# Side-chain preferences at an antibody interface with a DUF968 protein

A tyrosine flanked by an arginine and an aspartate marks a short loop of the target, a DUF968 domain-containing protein. This loop and the nearby helices form the site addressed by an antibody Fv. No experiment lies behind what follows: every structure and every shift in binding is computed.

Target sequence: MSKTKEEKKHLERVASLGCIVCRNSGRYDIPAEVHHIRNGAGIGRRNSHFETIPLCPAHHRTGGVGIAFHAAPRTFESIYGTERELLKQVQEILSS

Starting Fv: VH: EVQLVQSGAEVKKPGASVKVSCKASGYGSTLVPIHWVRQAPGQGLEWIGYIYPRPGITTYRRKFQGRVTMTADTSTSTVYMELSSLRSEDTAVYYCARDSLRRSGPPSFLYWGQGTLVTVSS VL: DVQVTQSPSSLSASVGDRVTITCRSSQSLLSKSGKNRLSWYLHKPGKAPQLLIYEASNRESGVPDRFSGSGSGTDFTLTISSLQPEDFATYYCQQYYDQTLTFGQGTKVEIK

Here is the predicted structure of the unmutated complex.
Amino acid sequence: MSKTKEEKKHLERVASLGCIVCRNSGRYDIPAEVHHIRNGAGIGRRNSHFETIPLCPAHHRTGGVGIAFHAAPRTFESIYGTERELLKQVQEILSS
Amino acid sequence: EVQLVQSGAEVKKPGASVKVSCKASGYGSTLVPIHWVRQAPGQGLEWIGYIYPRPGITTYRRKFQGRVTMTADTSTSTVYMELSSLRSEDTAVYYCARDSLRRSGPPSFLYWGQGTLVTVSS
Amino acid sequence: DVQVTQSPSSLSASVGDRVTITCRSSQSLLSKSGKNRLSWYLHKPGKAPQLLIYEASNRESGVPDRFSGSGSGTDFTLTISSLQPEDFATYYCQQYYDQTLTFGQGTKVEIK
Repeated sequence: MSKTKEEKKHLERVASLGCIVCRNSGRYDIPAEVHHIRNGAGIGRRNSHFETIPLCPAHHRTGGVGIAFHAAPRTFESIYGTERELLKQVQEILSS
Repeated sequence: EVQLVQSGAEVKKPGASVKVSCKASGYGSTLVPIHWVRQAPGQGLEWIGYIYPRPGITTYRRKFQGRVTMTADTSTSTVYMELSSLRSEDTAVYYCARDSLRRSGPPSFLYWGQGTLVTVSS
Repeated sequence: DVQVTQSPSSLSASVGDRVTITCRSSQSLLSKSGKNRLSWYLHKPGKAPQLLIYEASNRESGVPDRFSGSGSGTDFTLTISSLQPEDFATYYCQQYYDQTLTFGQGTKVEIK
């Protein structure tokens, strides 16, 4: 499945911010992977490439419970903010 | 438009505590860190620390650890800075400041509260 | 903590003068993305500090073009090309590194 030119550019811009969770803790330029928001999507659906946030590997998948989103999504959101809250922050940064 | 409105001036005795509030008007996001900076008479600007309002992560300059507590009420878009065991050298104007949310990252402060004078005198 | 030191501590100048203020950091402020983590502020008594320059050289919107910032790494300069009456104030550089933030001690620009 190919991405449009606009979608590819957006994903690059999201990743360029560095990990949004690290950034909120005052740590900048931490390399990030792109995480597609799952909140608000039905089972078996993917949200668009414009609904993405940057998470470092630790906060995205490898950091365990209380750190990684994919380890325990509800715990992650209680500590660092919901996917939608973080998405809004990313979108605000990119639009400024 | 972001505006930061602080609580009014305080006069305190040594050994007391003070709690200064900072409310964001027109504030759209509760995740943006709020910093506190003070200026004592005849002195420069001095950073105290910041709070990341949700989940309430704080970082304090070492000089203030043990005496400062920052909290947030995200439902009212208000953060608080409490300084305890006050001394005369804590007399200062206290400012809250909000990150400009620049793509490049580290905080620069476009938005400041009006300042709160705290006077500590016997 | 990363320390930043300004020079001079004060100066006297006349309207129309070119003024330069330096800020030196104990560590490089150049990020991996190539941005310098240094800002400049103007501060007058009774008012909140005003952001002038961010990322060492970028002028904030609405700041007159007589203000410019330069430098990279550890050495930075704020220049006022032609001092105006409203520019008599105290100027601060500010860095942010490793979750801590420090201001320089300030440079007071006074009427000669």

Antibody residues are marked HC or LC for the heavy or light chain and are numbered sequentially along each chain, not by an antibody scheme. Unmarked residues belong to the target. Each mutant is built on the best design so far, called the template, and compared with it.

In the starting model, HC P106, HC P107 and LC Y96 gather around the loop tyrosine, Y28, while LC R37 pairs with D29. Along the target's C-terminal helix, HC L31 and HC R54 meet E85, and HC L101 lies against E92 and I93.

## CDR-H3 and its neighbours

HC L101Q, in CDR-H3, is favored by the calculation. The glutamine gives up the leucine's contact with E92, keeps both the I93 contact and a backbone hydrogen bond to S96, and adds a hydrogen bond to Q89. HC Y52 also settles against S25 and G26. An amide plausibly suits this partly polar stretch of helix better than a pure hydrocarbon. The mutant becomes the template.

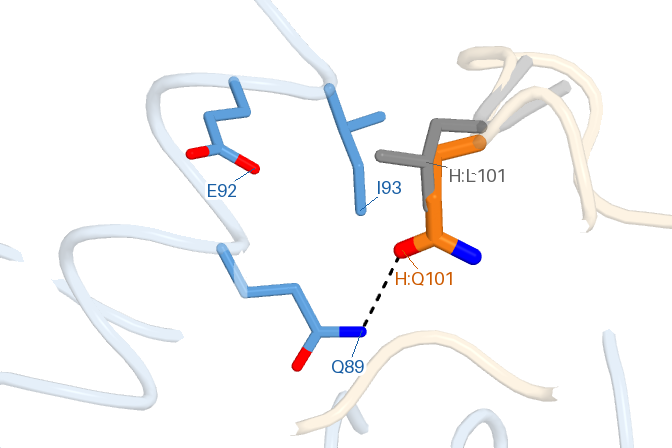
HC L101Q beside Q89, E92 and I93, with the old side chain gray, the new one orange and target residues blue. Dashes in these pictures mark polar contacts in a single prediction; a bond that most other predictions lack is treated as absent in the text.

HC S104I is predicted to be strongly deleterious. The serine, also in CDR-H3, has no stable partner on the target, and the mutant cannot be placed reliably, so contacts do not explain the loss.

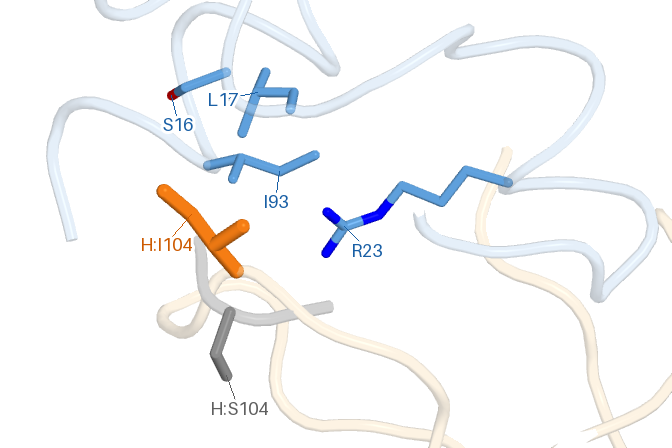
HC S104I with S16, L17, R23 and I93.

The combination HC Y27L+R102Y+P107A comes out far behind in the prediction. In the template, HC Y27 of CDR-H1 makes no lasting contact, HC R102 forms a backbone hydrogen bond to R23, and HC P107 rests on Y28. Losing a charge and a rigid proline may unsettle CDR-H3, but the modelled complex is too uncertain to show this, and no single change can be blamed.

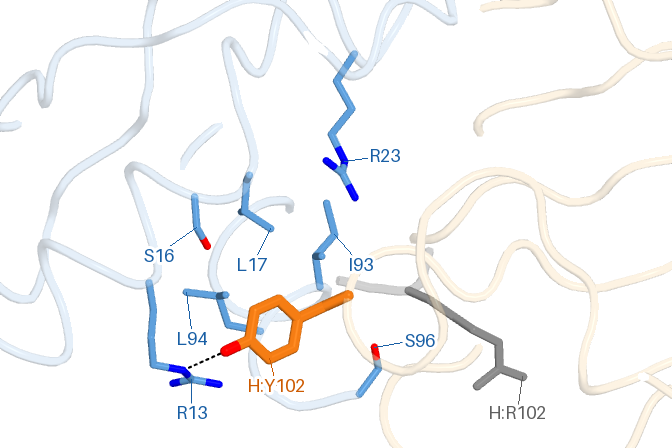
HC R102Y with target residues including R13, L17, R23 and S96.

HC V32T+S104I+P106G is less likely to bind, by the model. Neither valine nor threonine at HC 32 engages the target steadily. HC I104 here finds a hydrophobic partner in L17, while glycine at HC 106 surrenders most of the proline's contact with Y28. Contacts also shift around CDR-H2, where HC Y52 trades a hydrogen bond to Y28 for one to N24 and HC I57 leaves S25. The gains apparently fail to cover the losses.

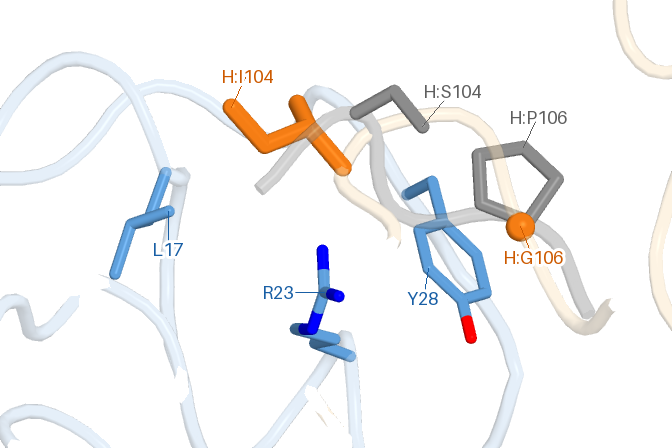
HC S104I+P106G near L17, R23 and Y28.

With HC P55A+R103Y+P106G, the design comes out far ahead in the prediction. All three positions lose contact. HC P55, in CDR-H2, lay against I79 and Y80, whereas the alanine only grazes I79. HC R103 hydrogen-bonded to S16 and touched L17, whereas the tyrosine merely brushes R23 and Y28. HC G106 again scarcely reaches Y28.

The arginine, however, sat close to the like-charged R13, and removing it may relieve repulsion. Elsewhere, HC P33 now meets N24 and HC Y50 hydrogen-bonds to the S25 backbone, suggesting a better-seated antibody. The credit cannot be divided among the changes, and all three pass into the template.

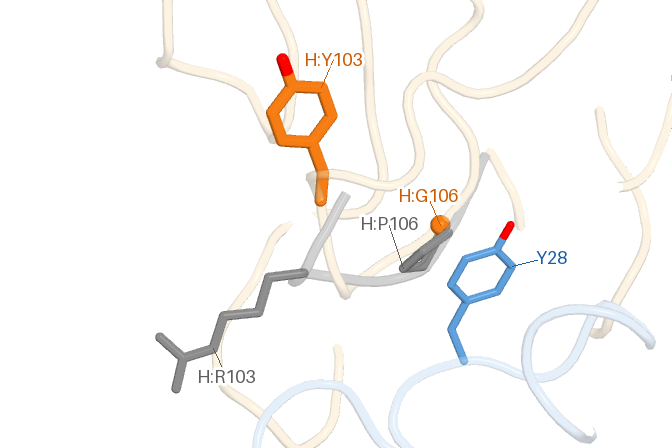
HC R103Y+P106G beside Y28, with the old binder laid onto the new pose.

## The surface shared among the CDRs

The calculation strongly disfavors HC L31Y+P33S+Y50I. In CDR-H1, HC L31 spans E85, L86 and Q89, of which the tyrosine retains only Q89. HC S33 replaces the proline's packing against N24 with a hydrogen bond to its backbone. In CDR-H2, isoleucine lacks the hydroxyl that lets HC Y50 bond to the S25 backbone, and it hardly reaches the target. HC Y52 also loses Y80, so the damage may be spread over both loops.

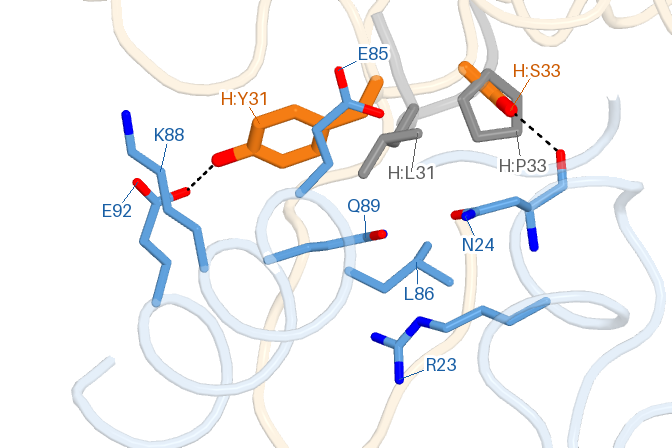
HC L31Y+P33S with target residues including N24, E85, L86 and Q89.

HC Y50R+Y52A+Q101Y falls far behind the template in the prediction. HC R50 keeps contact with G26 but loses the S25 hydrogen bond. Alanine at HC 52 removes a side chain that lay against N24, S25 and Y80 and bonded to the Y80 backbone. HC Y101 only skims the glutamine's partners, R23, Q89 and I93. Weakening so much of the interface together probably accounts for the size of the drop.

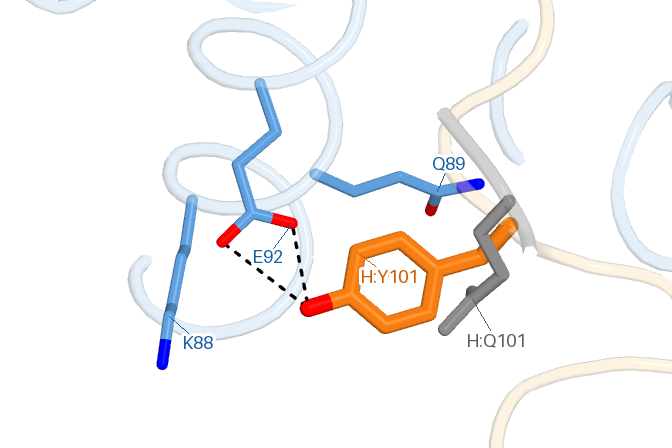
HC Q101Y near K88, Q89 and E92, with the old binder superposed on the new pose.

HC Q101P + LC R37G+Q99L is much less likely to bind, by the model. The proline preserves the contacts with R23 and I93 but has no amide for Q89. Glycine in CDR-L1 abolishes the salt bridge from LC R37 to D29. In CDR-L3, LC L99 still lies along G26 and R27, without the glutamine's bond to the S25 backbone. Each change removes a polar interaction, which suggests that packing alone is a poor substitute.

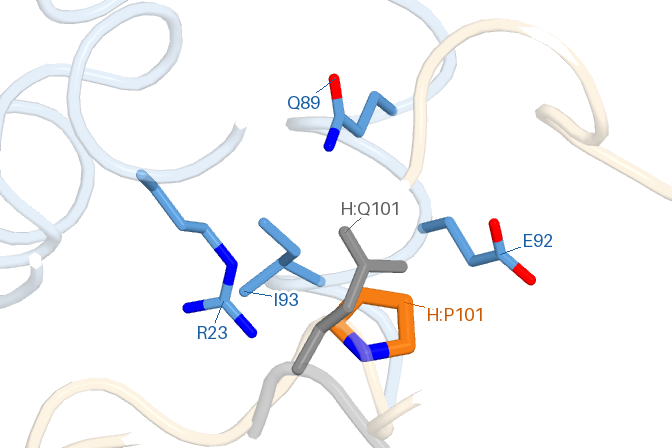
HC Q101P with R23, Q89, E92 and I93.

For HC L31F+P107G + LC Q99G, the predicted effect is strongly deleterious. The phenylalanine keeps E85 and L86 and exchanges Q89 for G81. HC G107 forms a backbone hydrogen bond to Y28 in place of the proline's packing, and LC G99 all but loses the target loop. HC Y50 also lets go of the S25 backbone and G26. Although new contacts appear elsewhere, a looser hold on this loop is a plausible cause.

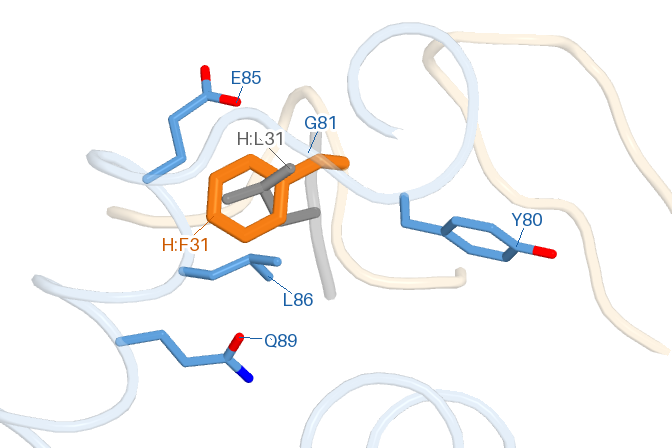
HC L31F near G81, E85, L86 and Q89, with the old binder overlaid on the new pose.

## Along the target's C-terminal helix

HC L31F alone is strongly disfavored by the calculation. The ring touches E85 and Q89 but loses L86, the hydrophobic member of the leucine's partners. A branched aliphatic side chain appears to fit this spot better than a broad, flat ring.

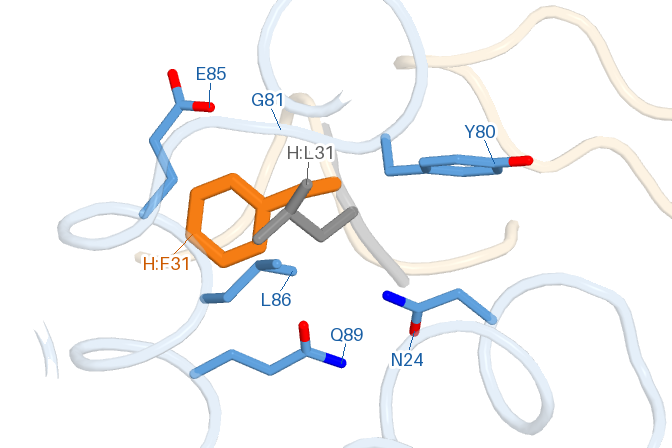
HC L31F amid target residues including Y80, E85, L86 and Q89.

Made by itself, HC Q101Y comes out behind in the prediction. The tyrosine still hydrogen-bonds to Q89 and touches I93, but it leans on R23 without the former backbone hydrogen bond, and HC Y52 loses its packing with Y80. New salt bridges, from HC D99 to R23 and LC K35 to D29, do not compensate. The larger side chain may disturb how the antibody sits.

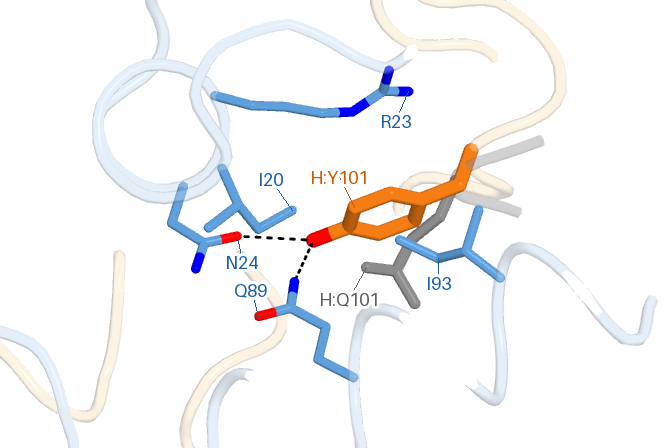
HC Q101Y with I20, R23, N24, Q89 and I93.

The reversion HC Q101L makes binding less likely in the model. Leucine returns to E92 and I93, and the hydrogen bonds to Q89 and R23 disappear. Glutamine is thus preferred to leucine in two different backgrounds, probably for its polar contacts.

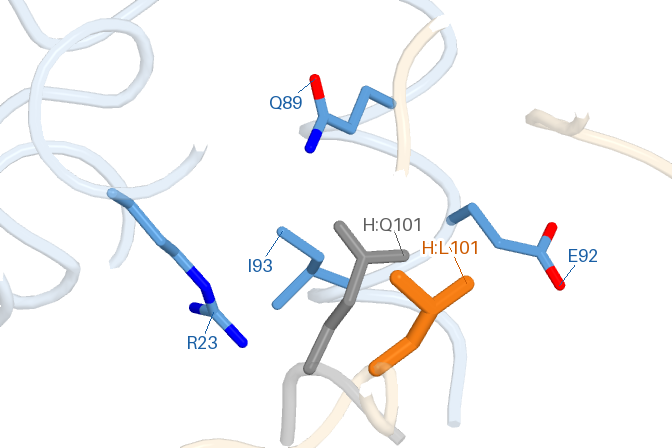
HC Q101L beside R23, Q89, E92 and I93.

As a single change, HC L31Y is predicted to be deleterious. Like phenylalanine, tyrosine retains E85 and Q89 and loses L86, which strengthens the case for leucine's shape. The penalty is smaller than with phenylalanine, perhaps because HC Y52 gains a hydrogen bond to N24.

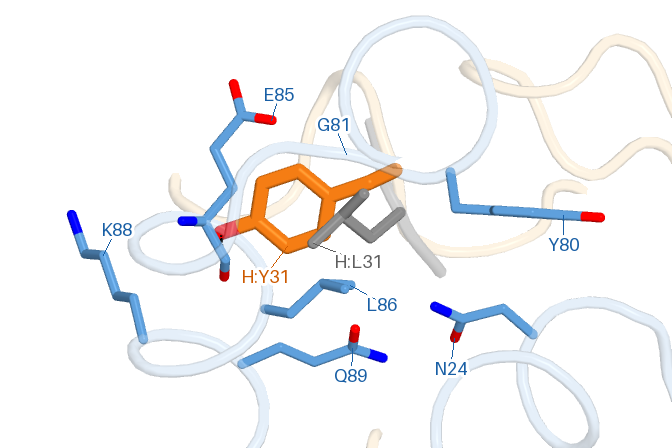
HC L31Y with target residues including N24, E85, L86 and Q89.

HC R54G, in CDR-H2, leaves the design far behind in the prediction. The arginine forms a salt bridge with E85, hydrogen-bonds to the E77 backbone and lies over G81, whereas glycine holds no contact. A new salt bridge from HC R98 to E92 does not rescue the mutant. Both reach and positive charge seem to matter opposite this acidic patch.

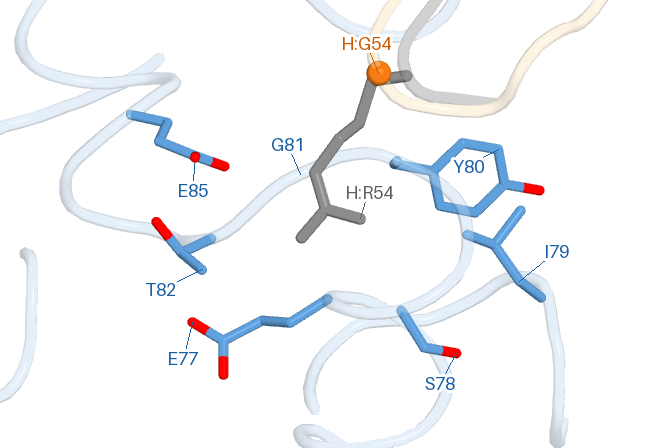
HC R54G with E85 and the target segment from E77 to T82.

## Around the tyrosine loop

The calculation heavily disfavors HC Q101L+S104Y + LC S33T. The leucine keeps only I93. HC S104 lightly touched R23, Y28 and D29, and its replacement lies against S16 instead. In CDR-L1, threonine still touches D29 but loses the serine's hydrogen bond to it. Because HC Q101L alone costs less, one or both of the other changes probably add to the penalty.

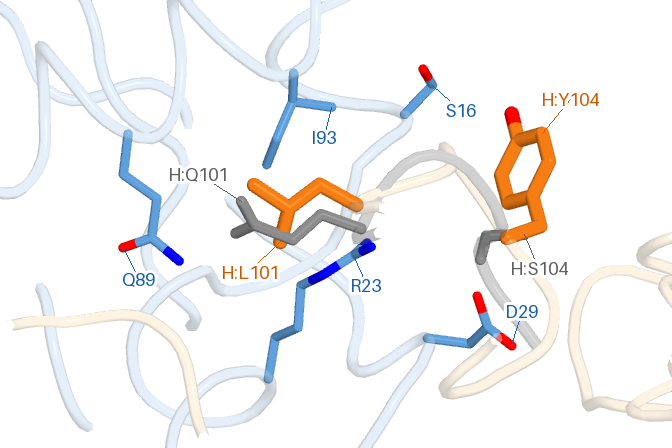
HC Q101L+S104Y with S16, R23, D29, Q89 and I93.

HC P33T is predicted to be about neutral. The proline's packing against N24 gives way to glancing contacts with N24, G26 and Y28. Meanwhile HC Y103 gains a backbone hydrogen bond to R23 and HC S104 bonds to D29, which may offset the loss. The template keeps its proline.

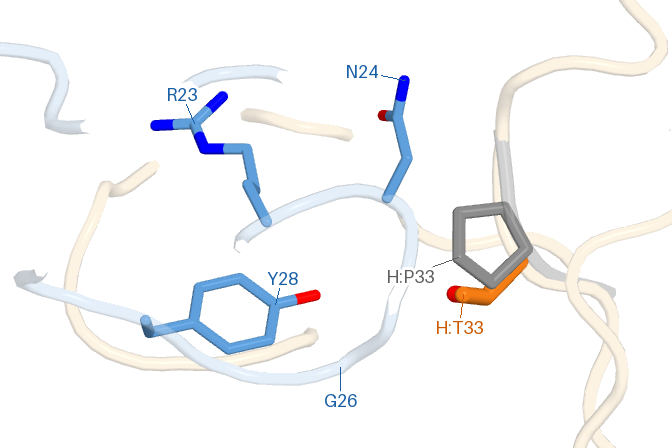
HC P33T near R23, N24, G26 and Y28.

## The interface as a whole

The best design is HC P55A+L101Q+R103Y+P106G, with the light chain unchanged. It comes out far ahead of the starting Fv in the prediction, and its interface is modelled with confidence.

Final Fv: VH: EVQLVQSGAEVKKPGASVKVSCKASGYGSTLVPIHWVRQAPGQGLEWIGYIYPRAGITTYRRKFQGRVTMTADTSTSTVYMELSSLRSEDTAVYYCARDSQRYSGGPSFLYWGQGTLVTVSS VL: DVQVTQSPSSLSASVGDRVTITCRSSQSLLSKSGKNRLSWYLHKPGKAPQLLIYEASNRESGVPDRFSGSGSGTDFTLTISSLQPEDFATYYCQQYYDQTLTFGQGTKVEIK

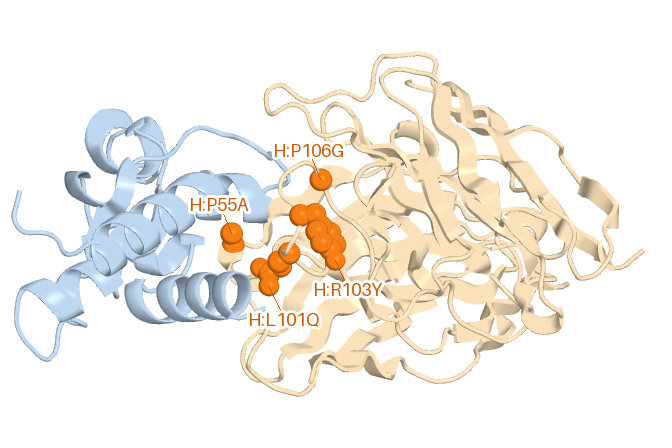
The final complex, with the target pale blue, the binder pale orange and side chains that differ from the start as orange spheres.

The clearest preferences, supported by single changes, lie along the C-terminal helix. The predictions favor a branched leucine at HC 31 to reach L86, a long, positive arginine at HC 54 to pair with E85, and a glutamine at HC 101 to hydrogen-bond to Q89 while touching I93.

From N24 to D29, they favor keeping the tyrosines at HC 50 and HC 52, the amide of LC Q99 at the S25 backbone, HC P107 against Y28, and LC S33 and LC R37 as polar partners for D29. This evidence comes from combined changes and is less specific, as is the support for small residues at HC 55 and HC 106 together with an uncharged one at HC 103. HC 33 accepts either proline or threonine.

The predictions argue against aromatic rings at HC 31, leucine or tyrosine at HC 101, and removal of the HC 54 side chain. More tentatively, they disfavor bulk at HC 104, positive charge near R13, and giving up hydrogen bonds to the backbone of the target loop.